A β-sheet face that mixes exposed aromatic rings with small polar side chains, and carries charges of both signs, poses a double problem: a binder must cover the nonpolar surface while compensating the polar groups that it strips of water. Immunity protein 50, from the Telluria group, presented such a site to a nanobody. All structures and outcomes described here were computed predictions, untested by experiment.

The target sequence, possibly one domain of the protein, was: MDERFLNWIEYLDNKAALANPFGGRSPSLDRLHLAQIVIGQAGDFHVSLNFAELPEPSPGRWAENGNDSVQLRLSFFDLNKLSISGAAHEGNLDVAASFGPDGQFKISSNQFNVELRYAYVSAALYPFNSAVFEEPKDWYRR

The starting nanobody was: DVQLQESGGGLVQAGGSLRLSCAASGSISDFFVLGWWRQAPGKEREFVARINPKGRQKLADSVKGRFTISIDSAENTLALQMNRLKPEDTAVYYCFAFNGLYYWGQGTQVTVSS

Predicted complex (target, then binder):
Amino acid sequence: MDERFLNWIEYLDNKAALANPFGGRSPSLDRLHLAQIVIGQAGDFHVSLNFAELPEPSPGRWAENGNDSVQLRLSFFDLNKLSISGAAHEGNLDVAASFGPDGQFKISSNQFNVELRYAYVSAALYPFNSAVFEEPKDWYRR
Amino acid sequence: DVQLQESGGGLVQAGGSLRLSCAASGSISDFFVLGWWRQAPGKEREFVARINPKGRQKLADSVKGRFTISIDSAENTLALQMNRLKPEDTAVYYCFAFNGLYYWGQGTQVTVSS
């Protein structure tokens, strides 16, 4: 089984928010930059993952507006398990992410690993210009 | 621009009930999660309850069995029914909605006298 062809968007509870911009295709999650992890007070878990470049296909307006990449923000709710392990990381981790059966999600690298089980998950897309982008400090709690 | 407005707060004796409502300027079905947090004087804000539009919900242990969260799609409102209120429930109650960003109301005061 070739995991690169799994349609991970199908695991999302808000599929249309990602299927529409990406033309019904799931961009690869094999090489992402891990920008932020947030462990919430109420059993919520959030992660920001940057694509290295705009996936193909993606909306033309993103590039027209000066964006060269997009951040995938995943928000997991009703966690059943959360495991975070690994060596110290430099803050610029290149990772792979994957969804599995029964509410499983993982982030993997040779330095750092996350494994969790969730009841439901939403995603948001945030196109950005990598030259000027600054991660919002509290987008998850305003 | 999402605006949330709470109503239904007030003063009630211990053992009593209140129903809070939260009106949203946009369609409630546009949010992935809606819910309530509260903040008592001198304390950190604490989670009370949340619900998604498909009916999945979670309540904090301290309110289970006493509080009920619901969505009224026809009225486009979120509600929190609070029964068997205790002085410990005294707080400002904030409605929130989440769609990748959190949006908060201004809060409504609930005061439970003994």
């Amino acid at each position: 089984m070739d995991e690169r062809f799994l349609n991970w968007i199908e695991y999302l509870d808000n599929k249309a928010a990602l299927a529409n911009p990406f033309g019904g295709r799931s961009p690869s999650l094999d090489r992402l930059h891990l920008a932020q992890i947030v462990i919430g007070q109420a059993g919520d878990f959030h992660v920001s993952l940057n694509f290295a470049e705009l996936p193909e296909p993606s909306p033309g307006r993103w590039a027209e507006n000066g964006n060269d990449s997009v951040q995938l923000r995943l928000s997991f709710f009703d966690l059943n398990k959360l495991s975070i392990s690994g060596a110290a990381h430099e803050g610029n981790l290149d990772v792979a992410a994957s969804f599995g059966p029964d509410g499983q999600f993982k982030i993997s690298s040779n330095q750092f690993n996350v494994e969790l089980r969730y009841a439901y998950v939403s995603a948001a897309l945030y196109p950005f210009n990598s030259a000027v982008f600054e991660e919002p400090k509290d987008w998850y709690r305003r | 621009d999402v605006q949330l407005q709470e109503s239904g707060g007030g003063l009630v004796q211990a053992g009593g009930s209140l129903r809070l409502s939260c009106a949203a300027s946009g369609s409630i079905s546009d949010f992935f999660v809606l819910g309530w947090w509260r903040q008592a004087p001198g304390k950190e804000r604490e989670f009370v309850a949340r619900i998604n539009p498909k009916g999945r919900q979670k309540l904090a242990d301290s309110v289970k069995g006493r509080f009920t969260i619901s969505i009224d799609s026809a009225e486009n409102t979120l509600a929190l029914q609070m029964n068997r209120l205790k002085p410990e429930d005294t707080a400002v109650y904030y409605c929130f909605a989440f769609n990748g960003l959190y949006y908060w109301g201004q809060g409504t005061q609930v005061t439970v006298s003994s």

Residues were numbered sequentially along each chain, without an antibody scheme. Each variant was made from, and compared with, the best design so far, termed the template.

The first edit, Leu101Asp, replaced a CDR3 leucine that lay against the target's Trp139. Predicted binding improved, and the variant became the template. The aspartate formed a salt bridge with the target's Arg73, which was probably worth more than the nonpolar contact it replaced.

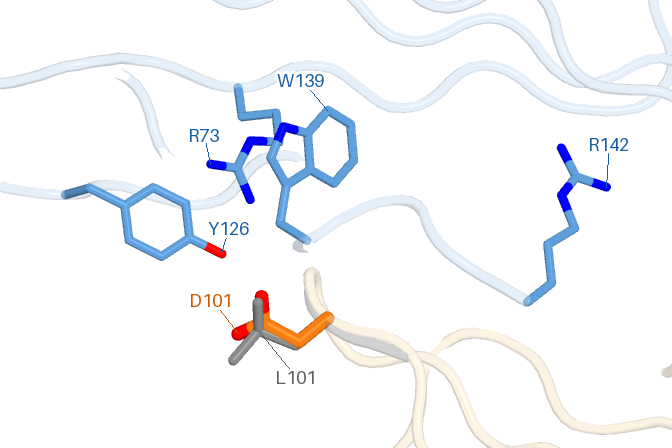
Leu101Asp, with the old side chain gray, the new one orange, and target residues Arg73, Tyr126 and Trp139 blue. Dashes in these pictures mark polar contacts in a single prediction; the text counts only contacts that most of the models share.

Phe32Gly + Asn52Ile + Arg56Trp altered two loops. In CDR1, Phe32 rested on the target's Asp13, Phe77, Tyr120, Val121 and Ser122; in CDR2, Asn52 grazed Tyr120 and Arg56 lay against Ala119 and Tyr120. Per the model, the combination probably lowered affinity greatly. No reliable pose emerged, and no single edit could be blamed.

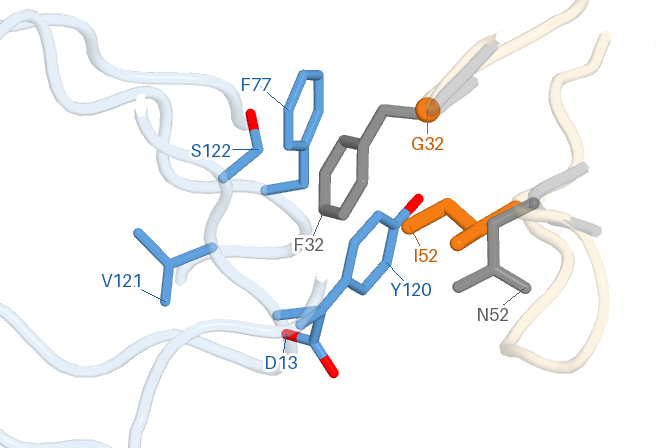
Phe32Gly and Asn52Ile, overlaid on the template's pose near target Phe77 and Tyr120.

Tyr102Arg exchanged a CDR3 ring that contacted the target's Tyr140 for a flexible cation. The binder was predicted to be far looser than the template. It could not be placed with confidence, perhaps because ring packing was lost and positive charge introduced near the target's Arg141 and Arg142.

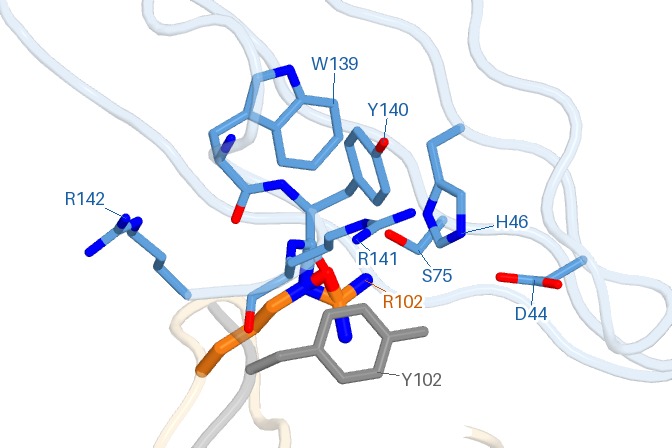
Tyr102Arg near target Tyr140, Arg141 and Arg142.

Phe32Leu + Phe98Tyr + Tyr102Thr changed the two rings already described along with Phe98 of CDR3, which met the target's His46, Ser75 and Phe77. Modelled binding suffered severely. Without a dependable pose, loss of aromatic packing was only a plausible explanation, and the effect of the hydroxyl at position 98 remained unknown.

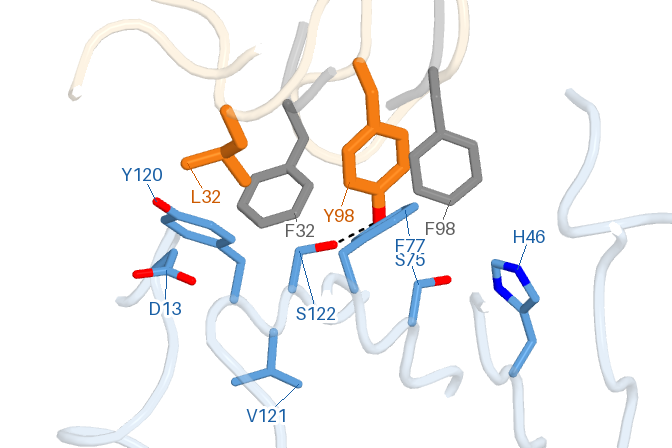
Phe98Tyr and Phe32Leu near target His46, Phe77 and Tyr120.

Arg56Glu reversed the charge of the side chain lying on the target's Ala119 and Tyr120. According to the model, affinity probably fell sharply. The pose was unresolved, although repulsion from the target's nearby Asp78 offered a possible cause.

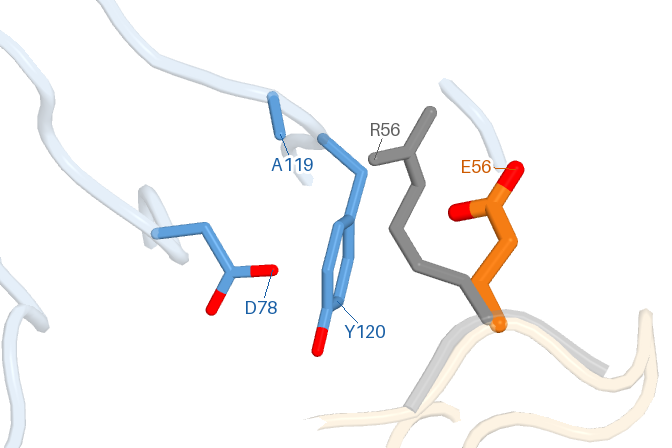
Arg56Glu, overlaid on the template's pose near target Asp78, Ala119 and Tyr120.

Arg50Met + Asn52Met + Lys58Phe made three CDR2 positions nonpolar. On the target, Arg50 paired with Asp78, contacted Phe77, and hydrogen-bonded to Tyr120 and the Ala42 backbone; Asn52 only brushed Tyr120, as Lys58 did Ala42 and Asp78. The variant was expected to bind much more weakly than the template. No credible arrangement was found, possibly because this polar network had been dismantled.

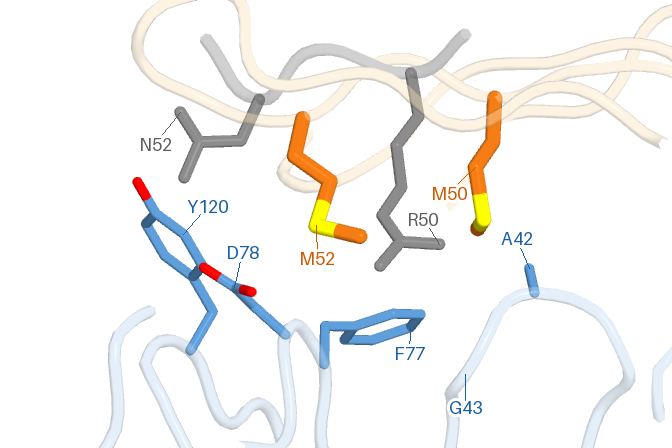
Arg50Met and Asn52Met near target Ala42, Asp78 and Tyr120.

Phe32Leu, made alone, put a branched aliphatic group in place of the ring that reached across the target's Phe77 and Tyr120 to Ser122. Predicted binding deteriorated greatly, and no pose was trustworthy. Hydrophobicity alone was apparently insufficient, suggesting that the ring's breadth and flatness mattered.

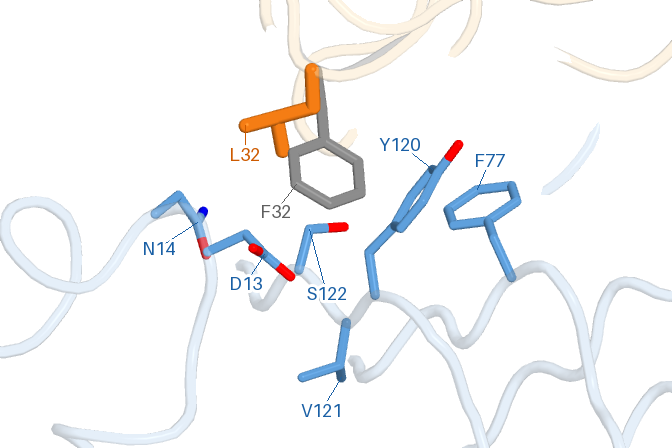
Phe32Leu near target Phe77, Tyr120, Val121 and Ser122.

Arg50Met, also made alone, removed the guanidinium that linked the target's Ala42, Asp78 and Tyr120. The model indicated a large probable loss of affinity and gave no settled pose. Methionine offered a long side chain but neither charge nor hydrogen-bond donors, which likely explained the loss.

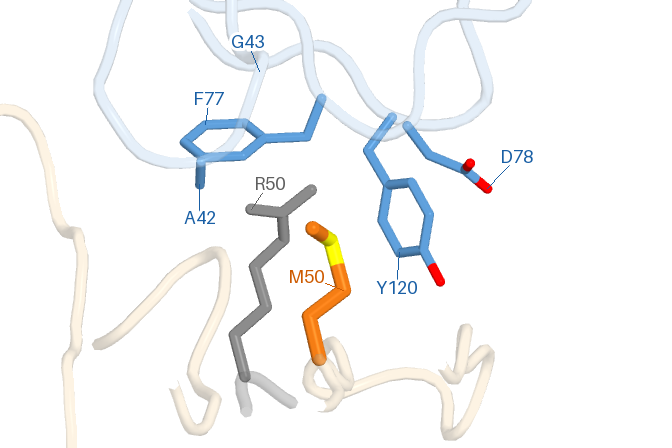
Arg50Met near target Ala42, Phe77, Asp78 and Tyr120.

Arg56Lys kept the positive charge on the side chain contacting the target's Ala119 and Tyr120. The binder was computed to be looser than the template. Lysine merely skimmed Ala119, although the binder's Asn52 and Trp104 gained contacts with Tyr120 and Arg141, respectively. Given the larger penalty for glutamate, both positive charge and arginine's flat end group seemed useful.

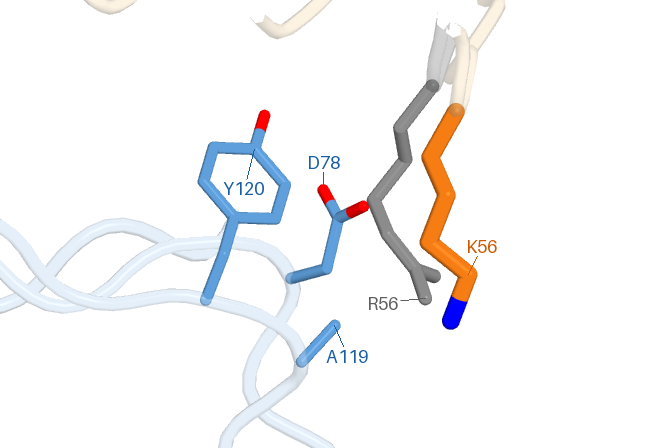
Arg56Lys near target Asp78, Ala119 and Tyr120.

Phe32Val + Arg56Lys + Asp101Leu combined that lysine with removal of the CDR1 ring on the target's Phe77 and of the carboxylate paired with its Arg73. For this combination, predicted binding suffered heavily. No contacts could be assigned, but the result agreed with earlier preferences at all three positions.

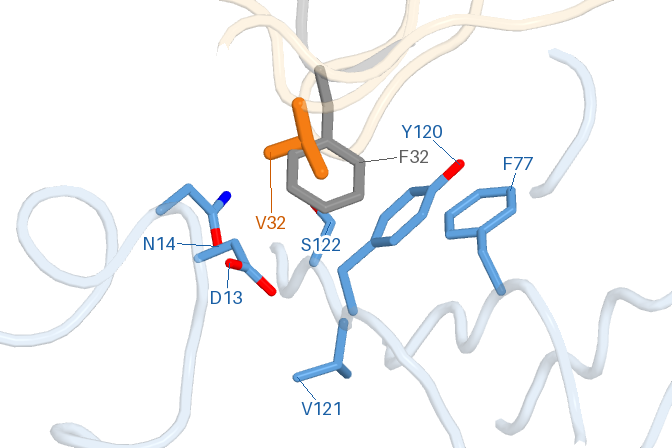
Phe32Val near target Asp13, Phe77 and Tyr120.

Phe31Leu + Phe32Val + Gly55Asp joined the same valine to edits at two positions, in CDR1 and CDR2, that lacked persistent target contacts. Per the model, affinity probably dropped steeply, and the pose was indeterminate. Loss of the Phe32 ring was the likeliest cause, though it was not isolated.

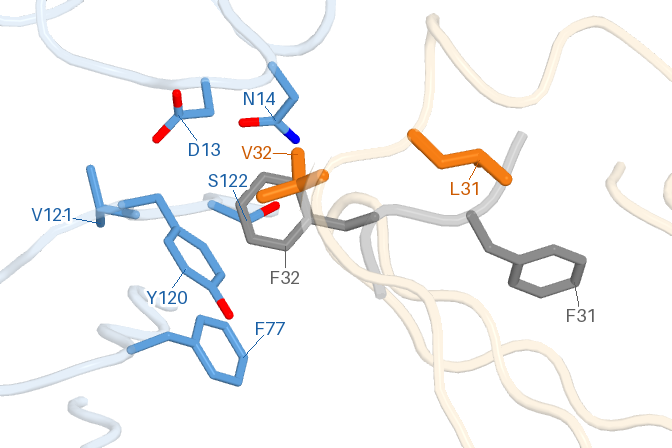
Phe32Val and Phe31Leu near target Asn14, Phe77 and Tyr120.

Tyr102Phe removed the hydroxyl from the ring touching the target's Tyr140. The binder was predicted to be tighter than the template, and the edit was carried forward. Phe102 retained Tyr140 and also reached the target's His46 and Trp139, while the binder's Asn52 settled against Tyr120. The less polar ring presumably fitted this aromatic cluster better.

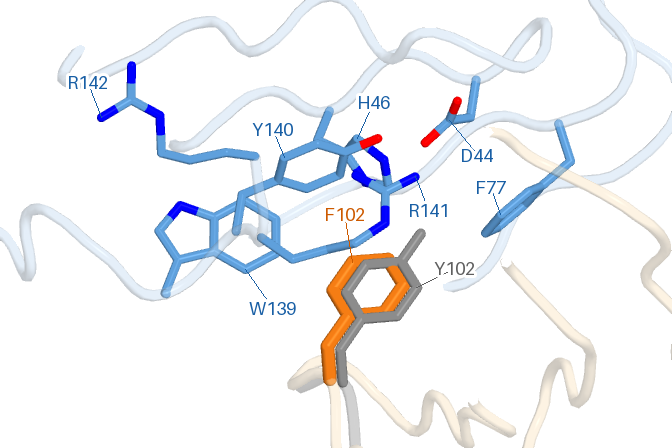
Tyr102Phe near target His46, Trp139 and Tyr140.

Ser29Asp + Asn52Gly + Lys58Arg changed a CDR1 serine without stable contacts and two CDR2 residues resting on the target's Tyr120 and Ala42, respectively. Modelled binding improved, and all three edits entered the template. Arg58 hydrogen-bonded to the Ala42 backbone and paired with the target's Asp78. Gly52 scarcely met Tyr120, but the neighbouring Pro53 now lay against it; Asp29 made no lasting contact. Meanwhile, the binder's Arg56 lost a salt bridge to Asp78, and its Asp101 lost packing against Tyr126. The new arginine's bonds may have driven the gain, but the edits were not separated.

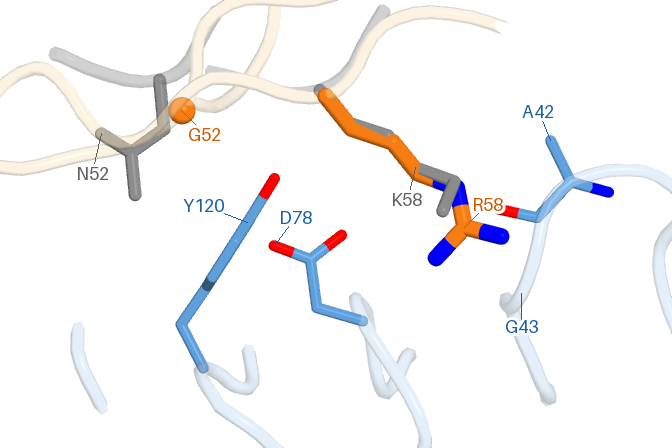
Lys58Arg and Asn52Gly near target Ala42, Asp78 and Tyr120.

Phe102His altered the ring lodged against the target's His46, Trp139 and Tyr140. The model pointed to much lower affinity and yielded no reliable pose. As with arginine and tyrosine, a more polar side chain seemed to suit this cluster less well than phenylalanine.

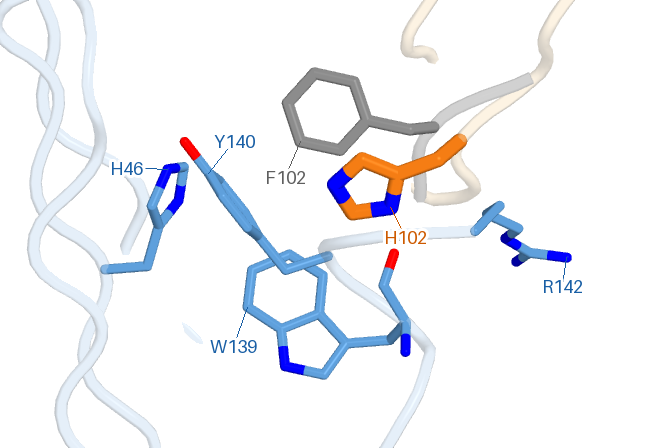
Phe102His, overlaid on the template's pose near target His46, Trp139 and Tyr140.

Phe32Leu + Arg50Gly + Arg58Thr removed the CDR1 ring on the sheet and both arginines bonded to the target's Ala42 and Asp78. The predicted complex was far looser than the template's, with no well-defined geometry. This was consistent with the earlier single edits at positions 32 and 50.

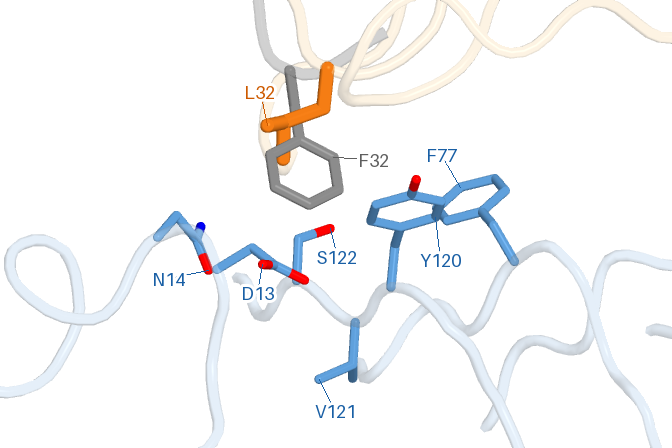
Phe32Leu near target Asp13, Asn14, Phe77 and Tyr120.

Pro53Trp enlarged a CDR2 residue that touched the target's Asp13 and Tyr120. Here, computed binding suffered. Tryptophan kept both contacts and hydrogen-bonded to Asp13, and further packing appeared elsewhere, so the contacts did not explain the result.

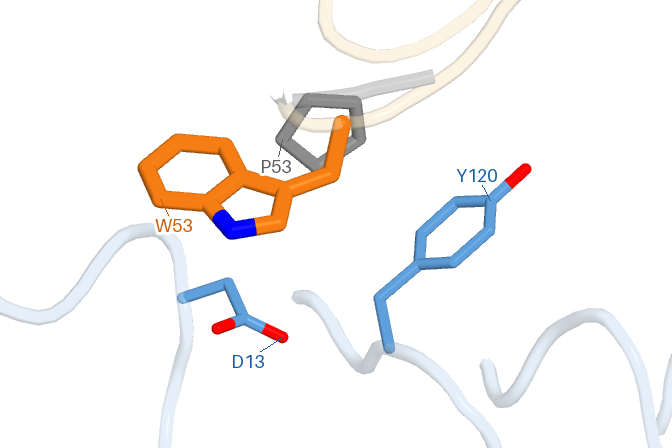
Pro53Trp near target Asp13 and Tyr120.

Asp101Pro removed the carboxylate that paired with the target's Arg73 and hydrogen-bonded to its Tyr126. Per the model, the edit probably lowered affinity. Proline only grazed Tyr126 and Trp139, the binder's Gly100 lost its backbone hydrogen bonds to Arg73 and Tyr126, and Phe102 parted from Trp139. Besides removing the charge, proline may have distorted CDR3.

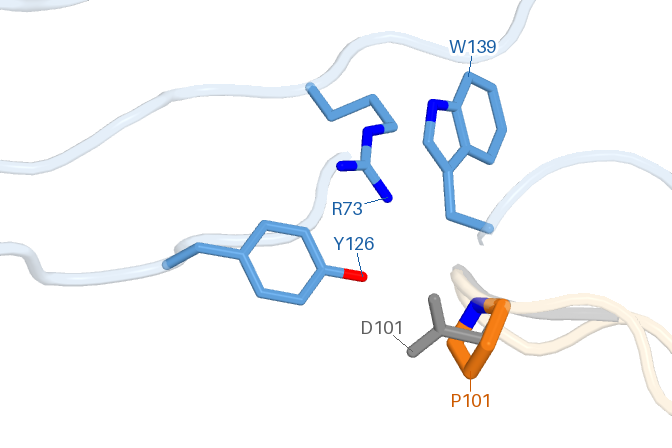
Asp101Pro near target Arg73, Tyr126 and Trp139.

Phe32His placed a smaller, polar ring where phenylalanine covered the target's Asp13, Asn14, Phe77 and Tyr120 to Ser122. The binder was expected to be looser than the template. Histidine retained only Asn14, and the binder's Gly100 lost its hydrogen bond to Tyr126. The penalty was milder than leucine's on an earlier template, suggesting that a flat ring helped but a larger, nonpolar one served better.

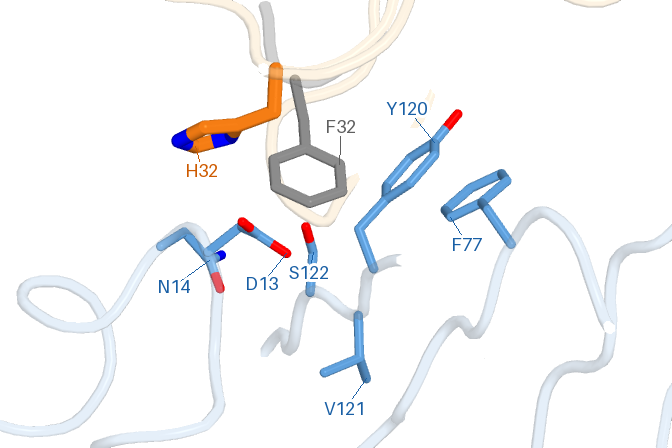
Phe32His near target Asn14, Phe77 and Tyr120.

The best design overall carried Ser29Asp + Asn52Gly + Lys58Arg + Leu101Asp + Tyr102Phe. It was predicted to bind far better than the starting nanobody, with moderate confidence in the modelled interface.

Its sequence was: DVQLQESGGGLVQAGGSLRLSCAASGSIDDFFVLGWWRQAPGKEREFVARIGPKGRQRLADSVKGRFTISIDSAENTLALQMNRLKPEDTAVYYCFAFNGDFYWGQGTQVTVSS

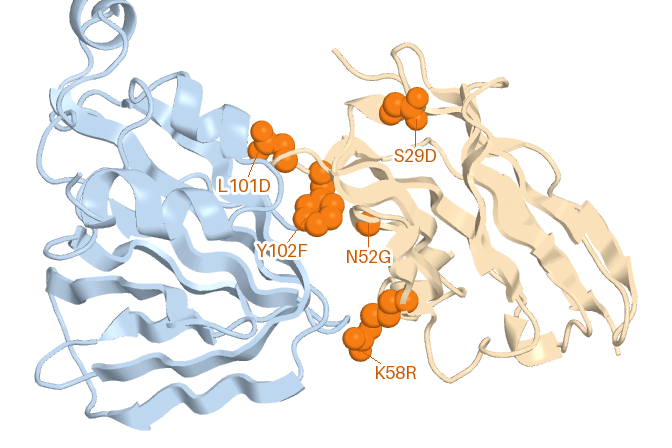
The whole final complex, with the target pale blue, the binder pale orange, and side chains differing from the start as orange spheres.

Taken together, the predictions favored two nonpolar rings on the binder: Phe32 across the target's Phe77 and Tyr120 to Ser122, and Phe102 against its His46, Trp139 and Tyr140. Around these they favored complementary charges, with Arg50 and probably Arg58 engaging the target's Asp78 and Ala42 backbone, Arg56 lying on Tyr120 and pairing with Asp13, and Asp101 meeting Arg73 and Tyr126 alongside the Gly100 backbone. The binder's Val33 and Phe98, and its framework residues Trp37, Phe47 and Trp104, added packing but were never varied alone. The changes to avoid, by these predictions, were aliphatic or polar replacements at position 32, polar ones at 102, loss of arginine at 50 or 56, tryptophan at 53 and proline at 101.